The target is the winged helix domain of a DprA protein from an unclassified member of the Acidobacteriota, possibly one domain of a longer chain. DprA proteins are known for helping bacteria process DNA taken up from outside.

The target's sequence: MQAEKPEAEQRNLLVAAALNGSEKKLYELLNTEEPLVIDDIVERSGLNSSEVLATLFTLEMKGIIRQLPGKQFSKVLL

The site lies mostly on helices. The target's Leu53, Ala54, Leu56, Phe57 and Met61 offer a greasy surface, with Ser50, Thr58, Glu60 and Lys62 adding polar and charged groups around it. Strand residues Gln67, Lys71 and Phe73 complete one side. All structures here are computed, and every stated effect on binding likewise comes from a computer's scoring of the interface, not from an experiment.

The binder is a small helical protein of 73 residues, which starts as: SSAEEEFERLASRLKPENRELARRMMRRVVEAPDFTEERLRRFVRALREGLEAARRGGDSPVLASLAAFLYLN

Two of its helices face the target. On helix 2, Leu21, Arg24 and Met25 lie against Phe57 and Met61, while Arg28 forms a salt bridge with Glu60. On helix 4, Ala64, Ala67, Leu70, Tyr71 and Leu72 meet the rest of the site. Each round below changes the running best, which at first is this starting design.

I would like to ask, if you don't mind, whether Tyr71His together with Leu72Ala, both on helix 4, is bad news for the binding of the binder.

Result: Yes, it's predicted to be very bad news, and the running best stays. The binder's Tyr71 packs against the target's Leu53, Leu56, Phe57, Gln67 and Phe73 and hydrogen-bonds to Glu60; Leu72 bonds to Lys71 through its backbone. With both changed, the model finds no placement it trusts. Histidine is smaller and more polar than tyrosine, which probably suits this greasy pocket less, though the pair can't be separated.

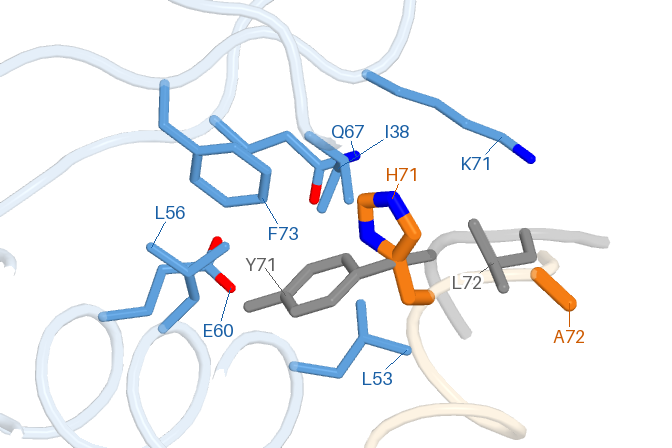
Close-up of Tyr71His and Leu72Ala beside the target's Leu53, Glu60, Lys71 and Phe73, with the old side chains gray, the new ones orange and the target's residues blue. Throughout, dashed lines are the polar contacts of just the one model drawn; the discussion ignores those that don't recur across predictions.

Could I trouble you to assess whether Tyr71Phe, alone, turns this binder into a better or a worse binder?

Result: A worse binder, by prediction, so the running best is kept. Phenylalanine keeps the aromatic ring but drops the hydroxyl, and with it any side-chain hydrogen bond to the target's Glu60. That loss is the likely reason, since it is the only chemical difference, but the new complex isn't modelled confidently enough to check the remaining contacts.

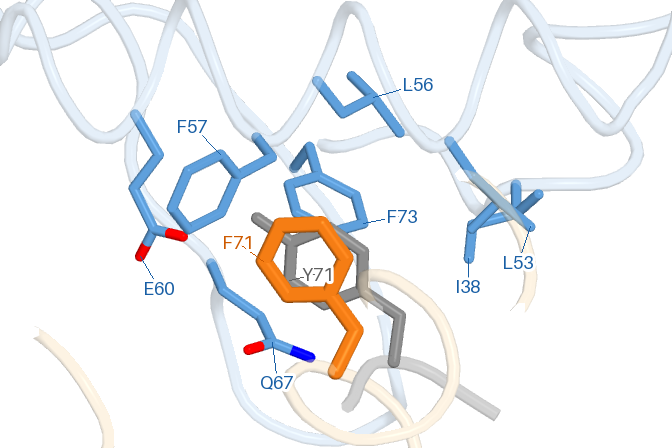
Close-up of Tyr71Phe with the target's Leu53, Phe57, Glu60 and Phe73.

If Leu21Phe on helix 2 and Ala64Glu on helix 4 were made, would binding to the target suffer?

Result: Yes, binding would suffer badly in the model's estimate, and the running best is unchanged. Leu21 lies against the target's Phe57 and Met61, and Ala64 against Ser50. Both replacements are larger, so crowding is a reasonable suspicion, but no dependable pose comes back to confirm it or to show which change matters more.

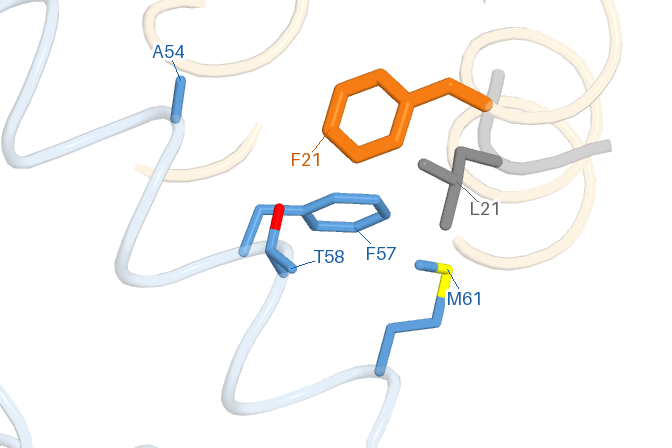
Close-up of Leu21Phe with the target's Phe57, Thr58 and Met61.

Does the binder bind the target better with Arg24Met on helix 2 and Tyr71Asn on helix 4?

Result: No, much worse, according to the prediction; the running best stands. Arg24 packs against the target's Met61, and Tyr71 has the broad set of contacts already described. Asparagine is small and has no ring to fill that space, which probably counts against it. The pose is too uncertain to say what methionine does at position 24.

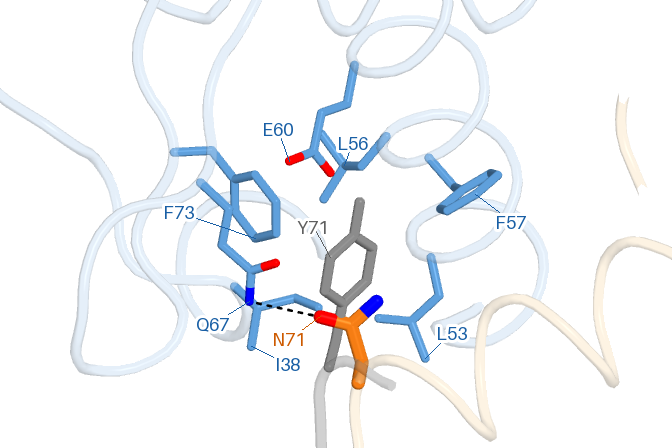
Close-up of Tyr71Asn with the target's Leu53, Phe57, Glu60 and Phe73.

Would the Arg28Val and Ala68Lys variant, changed on helices 2 and 4, bind the target better or worse than the running best?

Result: Far worse than the running best, as predicted, so nothing is carried forward. Arg28 pairs its positive charge with the target's negative Glu60, and valine has no charge to offer in return, a likely part of the loss. Ala68 only grazes Leu53 beforehand. The model settles on no clear arrangement for the pair, so lysine's share remains unknown.

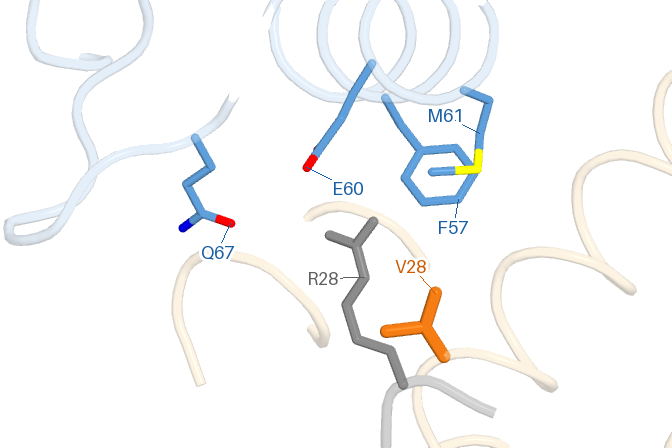
Close-up of Arg28Val with the target's Phe57, Glu60 and Met61.

I would like to ask whether Ala64Thr with Ala68Gly, two neighboring positions on helix 4, is bad news for the binding of the binder.

Result: Yes, it's bad news in the prediction, and the running best remains. Yet the listed contacts hold: residue 64 still packs on the target's Ser50, and residue 68 still makes only a glancing touch on Leu53. The contacts therefore don't explain the drop, and the round can't say which change causes it.

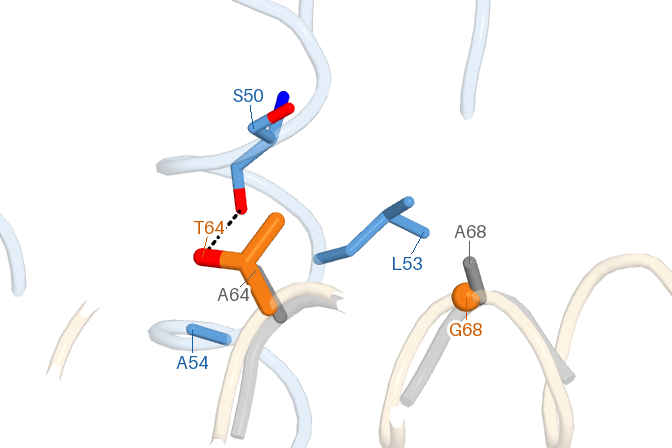
Close-up of Ala64Thr and Ala68Gly with the target's Ser50, Leu53 and Ala54.

Could I trouble you to assess whether Ala67Gly and Tyr71Glu, both on helix 4, make this a better or a worse binder?

Result: A much worse binder, the model predicts; the running best holds. Ala67 rests on the target's Leu53, and Tyr71 hydrogen-bonds to Glu60. Glutamate would bring a negative charge toward that negative residue, so repulsion is a plausible cause. No reliable complex emerges, and glycine's own effect stays hidden.

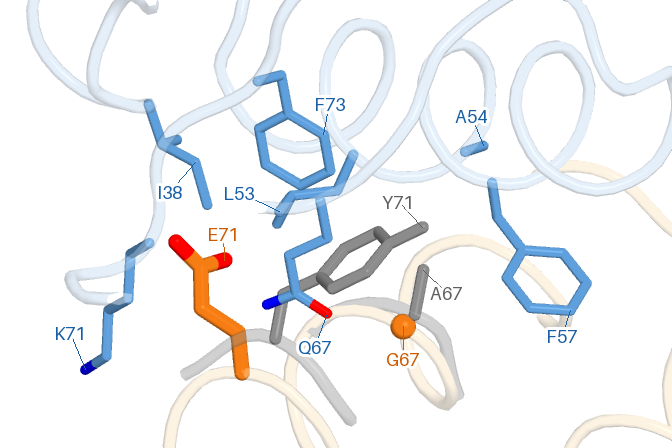
Close-up of Tyr71Glu and Ala67Gly, laid onto the earlier design's pose, with the target's Leu53, Phe57, Gln67 and Lys71.

If Arg39Glu on helix 3 and Ala67Gly on helix 4 were made, would binding to the target suffer?

Result: No, binding is predicted to improve, and this variant becomes the running best. Residue 39 has no steady contact with the target before or after. Gly67 touches Leu53 and Phe57 only lightly, but nearby Leu63 now packs on the target's Ala54 and Phe57, and Leu66 on Phe57. The smaller glycine may let these leucines settle closer, though the two changes aren't tested apart.

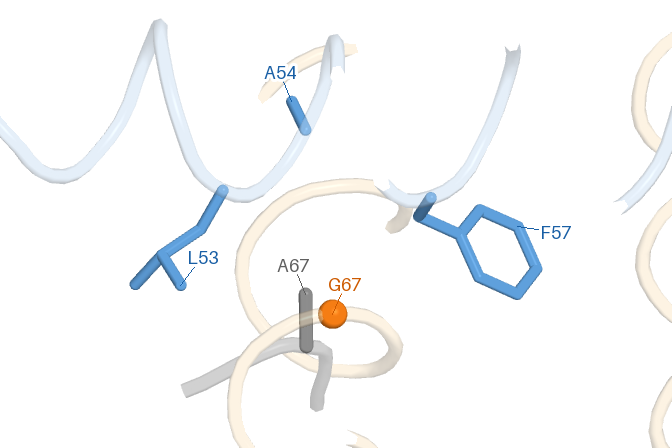
Close-up of Ala67Gly with the target's Leu53, Ala54 and Phe57.

Does the binder bind the target better with Arg24His, a single change on helix 2?

Result: Yes, better, by the model's reckoning, and the histidine is carried forward. Both side chains pack on the target's Met61 and hydrogen-bond to its backbone, so the direct contacts look alike. What's new is that the binder's Arg28 also packs on Met61. That may contribute, but the contacts don't fully account for the gain.

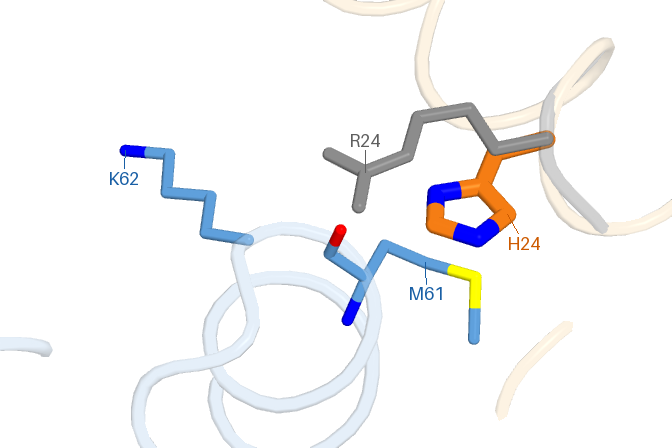
Close-up of Arg24His with the target's Met61 and Lys62.

Would the Arg27Glu and Ser60Glu variant, altered on helices 2 and 4, bind the target better or worse than the running best?

Result: Far worse than the running best, in the prediction, which therefore stays. Arg27 has no steady target contact, and Ser60 merely brushes Ala54, a touch that glutamate loses. Elsewhere, His24 gives up its hydrogen bond to the backbone of Met61 and Met25 its packing there, while Leu21 and Arg28 shift onto Phe57. These movements accompany the loss, but they don't clearly explain its size.

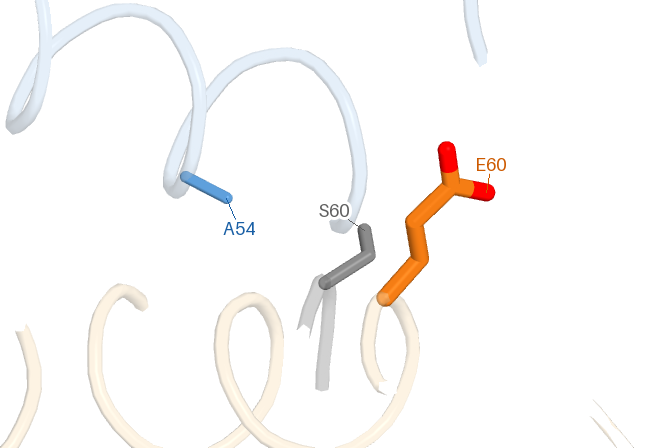
Close-up of Ser60Glu with the target's Ala54.

I would like to ask whether His24Gln and Gly67Gln, on helices 2 and 4, are bad news for the binding of the binder.

Result: Yes, they're predicted to be very bad news, and the running best is untouched. His24 sits on the target's Met61; Gly67 lies close to Leu53 and Phe57. A long polar side chain at 67 would probably crowd that greasy spot. The model can't place this variant with confidence, so the blame can't be divided.

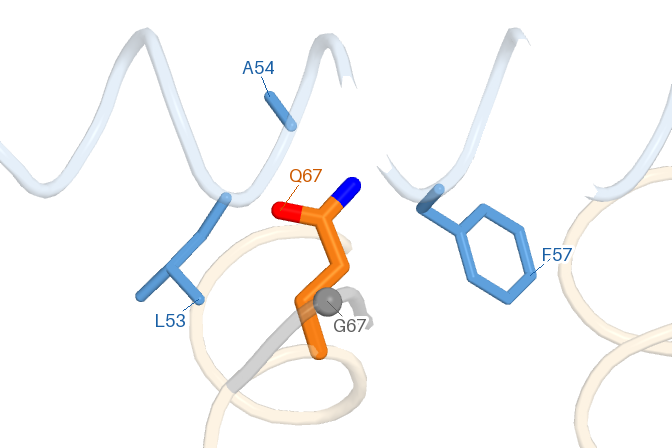
Close-up of Gly67Gln with the target's Leu53, Ala54 and Phe57.

Could I trouble you to assess whether Gly67Lys and Tyr71Gln, both on helix 4, give a better or a worse binder?

Result: A far worse binder, as modelled, so the running best continues. By now Tyr71 also packs on the target's Glu60 and hydrogen-bonds to the backbone of Leu56, besides its earlier contacts. Glutamine lacks the aromatic ring behind much of that packing, a likely cost. With no trustworthy pose, lysine's part is unclear.

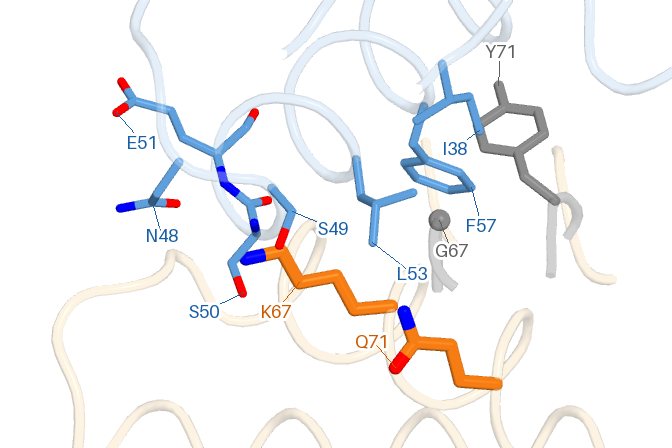
Close-up of Tyr71Gln and Gly67Lys, laid onto the earlier design's pose, with the target's Ser50, Leu53 and Phe57.

If Met25Ala on helix 2 and Ala68Arg on helix 4 were made, would binding to the target suffer?

Result: No, binding is expected to improve, and this variant is the new running best. Ala25 still packs on the target's Phe57 and Met61 despite its smaller size. Arg68 hydrogen-bonds to Ser50 and packs on Leu53, where alanine had only skimmed the surface. Ala64 gains Ala54, while Tyr71 loses its bond to the backbone of Leu56. Arginine's added contacts are the likeliest source of the gain, but the pair is tested only together.

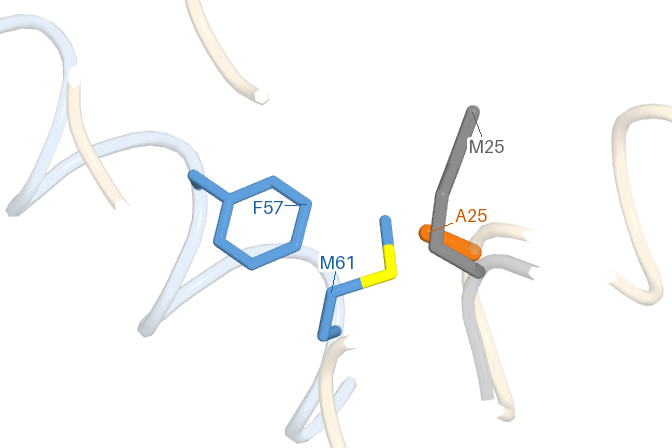
Close-up of Met25Ala with the target's Phe57 and Met61.

Does the binder bind the target better with His24Ile on helix 2 and Tyr71Ser on helix 4?

Result: No, worse, the model predicts, and the running best stays. Ile24 still packs on the target's Met61. Ser71, however, only grazes Ile38, Gln67 and Lys71, in place of tyrosine's wide packing and its bond to Glu60. Serine is probably too small to fill the space. Arg68 also loses its bond to Ser50, though Arg28 gains one to the backbone of Glu60.

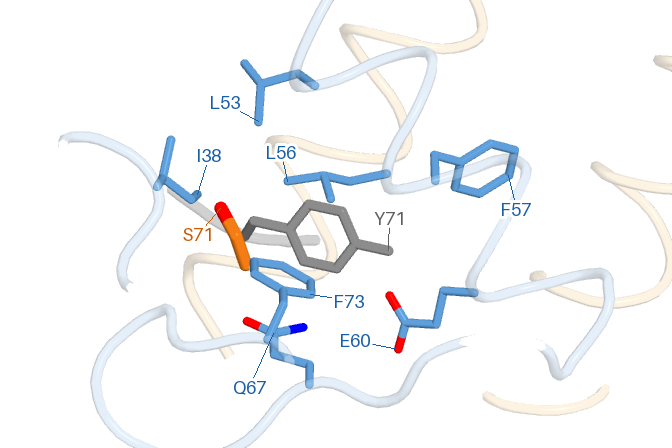
Close-up of Tyr71Ser with the target's Leu53, Phe57, Glu60 and Phe73.

Would the Leu66Gln variant, with one change on helix 4, bind the target better or worse than the running best?

Result: Far worse than the running best, by prediction, so leucine remains. Leu66 packs on the target's Phe57, and glutamine puts a polar group where a greasy one had been. That mismatch is the probable cause, and here no second change confuses the matter, although the model offers no firm pose to inspect.

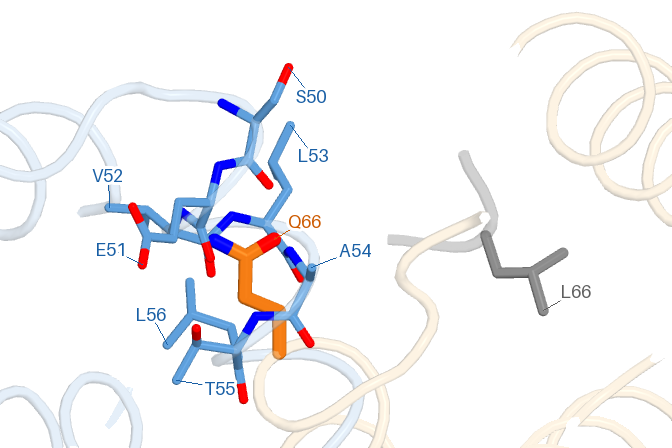
Close-up of Leu66Gln, laid onto the earlier design's pose, with the target's Ser50, Leu53 and Ala54.

I would like to ask whether Leu63Ala with Arg68His, both on helix 4, is bad news for the binding of the binder.

Result: Yes, it's very bad news as predicted, and the running best is retained. Ala63 keeps the target's Ala54 but no longer reaches Phe57, and His68 keeps Leu53 but loses the hydrogen bond to Ser50. Each shortened side chain gives up a contact, which fits the drop, but the round doesn't show which loss weighs more.

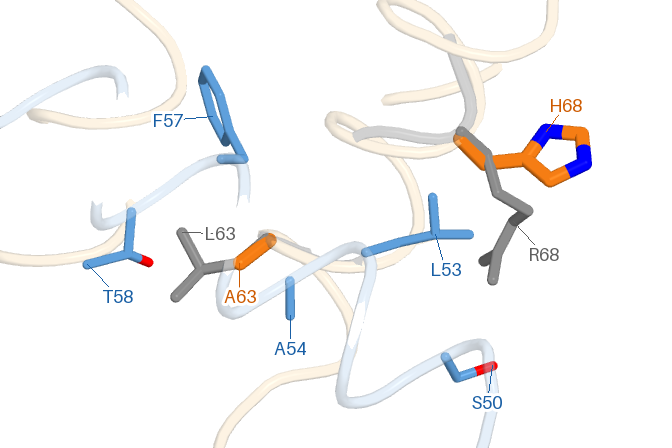
Close-up of Leu63Ala and Arg68His with the target's Ser50, Leu53, Ala54 and Phe57.

Could I trouble you to assess whether Leu63Phe and Ala64Pro, side by side on helix 4, turn this into a better or a worse binder?

Result: A far worse binder, in the model's view, and the running best stands. Leu63 packs on the target's Ala54 and Phe57, and Ala64 on Ser50 and Ala54. Proline tends to disturb a helix, so it may upset this whole surface. The complex isn't predicted with confidence, and phenylalanine's effect can't be singled out.

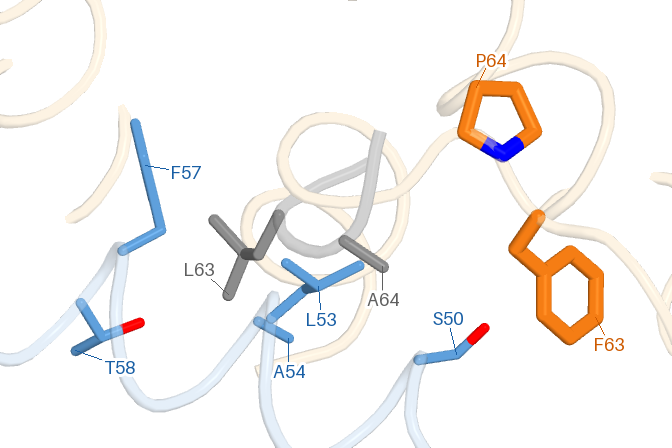
Close-up of Leu63Phe and Ala64Pro, laid onto the earlier design's pose, with the target's Ser50, Ala54 and Phe57.

The overall best is thus the variant that gained Met25Ala and Ala68Arg, which also carries Arg24His, Arg39Glu and Ala67Gly. It's predicted to bind far better than the starting design: SSAEEEFERLASRLKPENRELARHAMRRVVEAPDFTEEELRRFVRALREGLEAARRGGDSPVLASLGRFLYLN

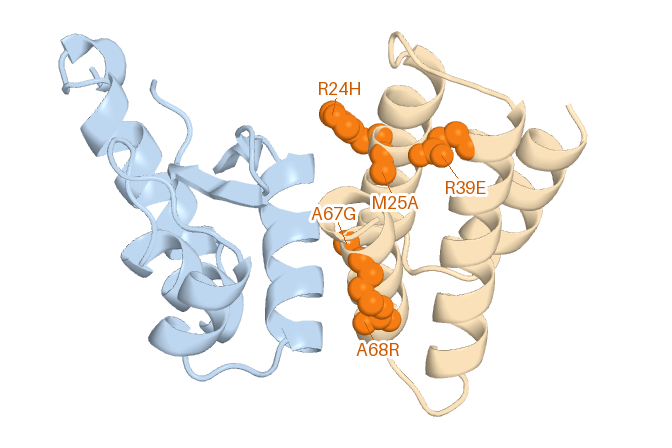
The whole final complex, with the target pale blue, the binder pale orange and the side chains that differ from the start shown as orange spheres.

What does this target want from a binder? The predictions favor a tyrosine at position 71 above all: it spans the target's Leu53, Leu56, Phe57 and Phe73 and bonds to Glu60. Removing only its hydroxyl lowers the prediction, and every other replacement there also loses, though always alongside a second change. Around the target's Phe57, the predictions favor greasy side chains: Leu66 clearly, since glutamine alone fails there, and Leu63, with more doubt because its changes came in pairs.

Small residues appear to suit positions 25, 64 and 67, where the helices run close to the target; the larger replacements tried at 64 and 67 all sit in losing pairs. Position 24 favors histidine over arginine against Met61. An arginine at 28 can answer the negative Glu60, and one at 68 can reach Ser50 while covering Leu53, though neither is tested alone. What to avoid, as far as the predictions go, is a polar stand-in for Leu66, any loss of Tyr71's ring or hydroxyl, and, more tentatively, proline in helix 4 or added negative charge at 27 and 60.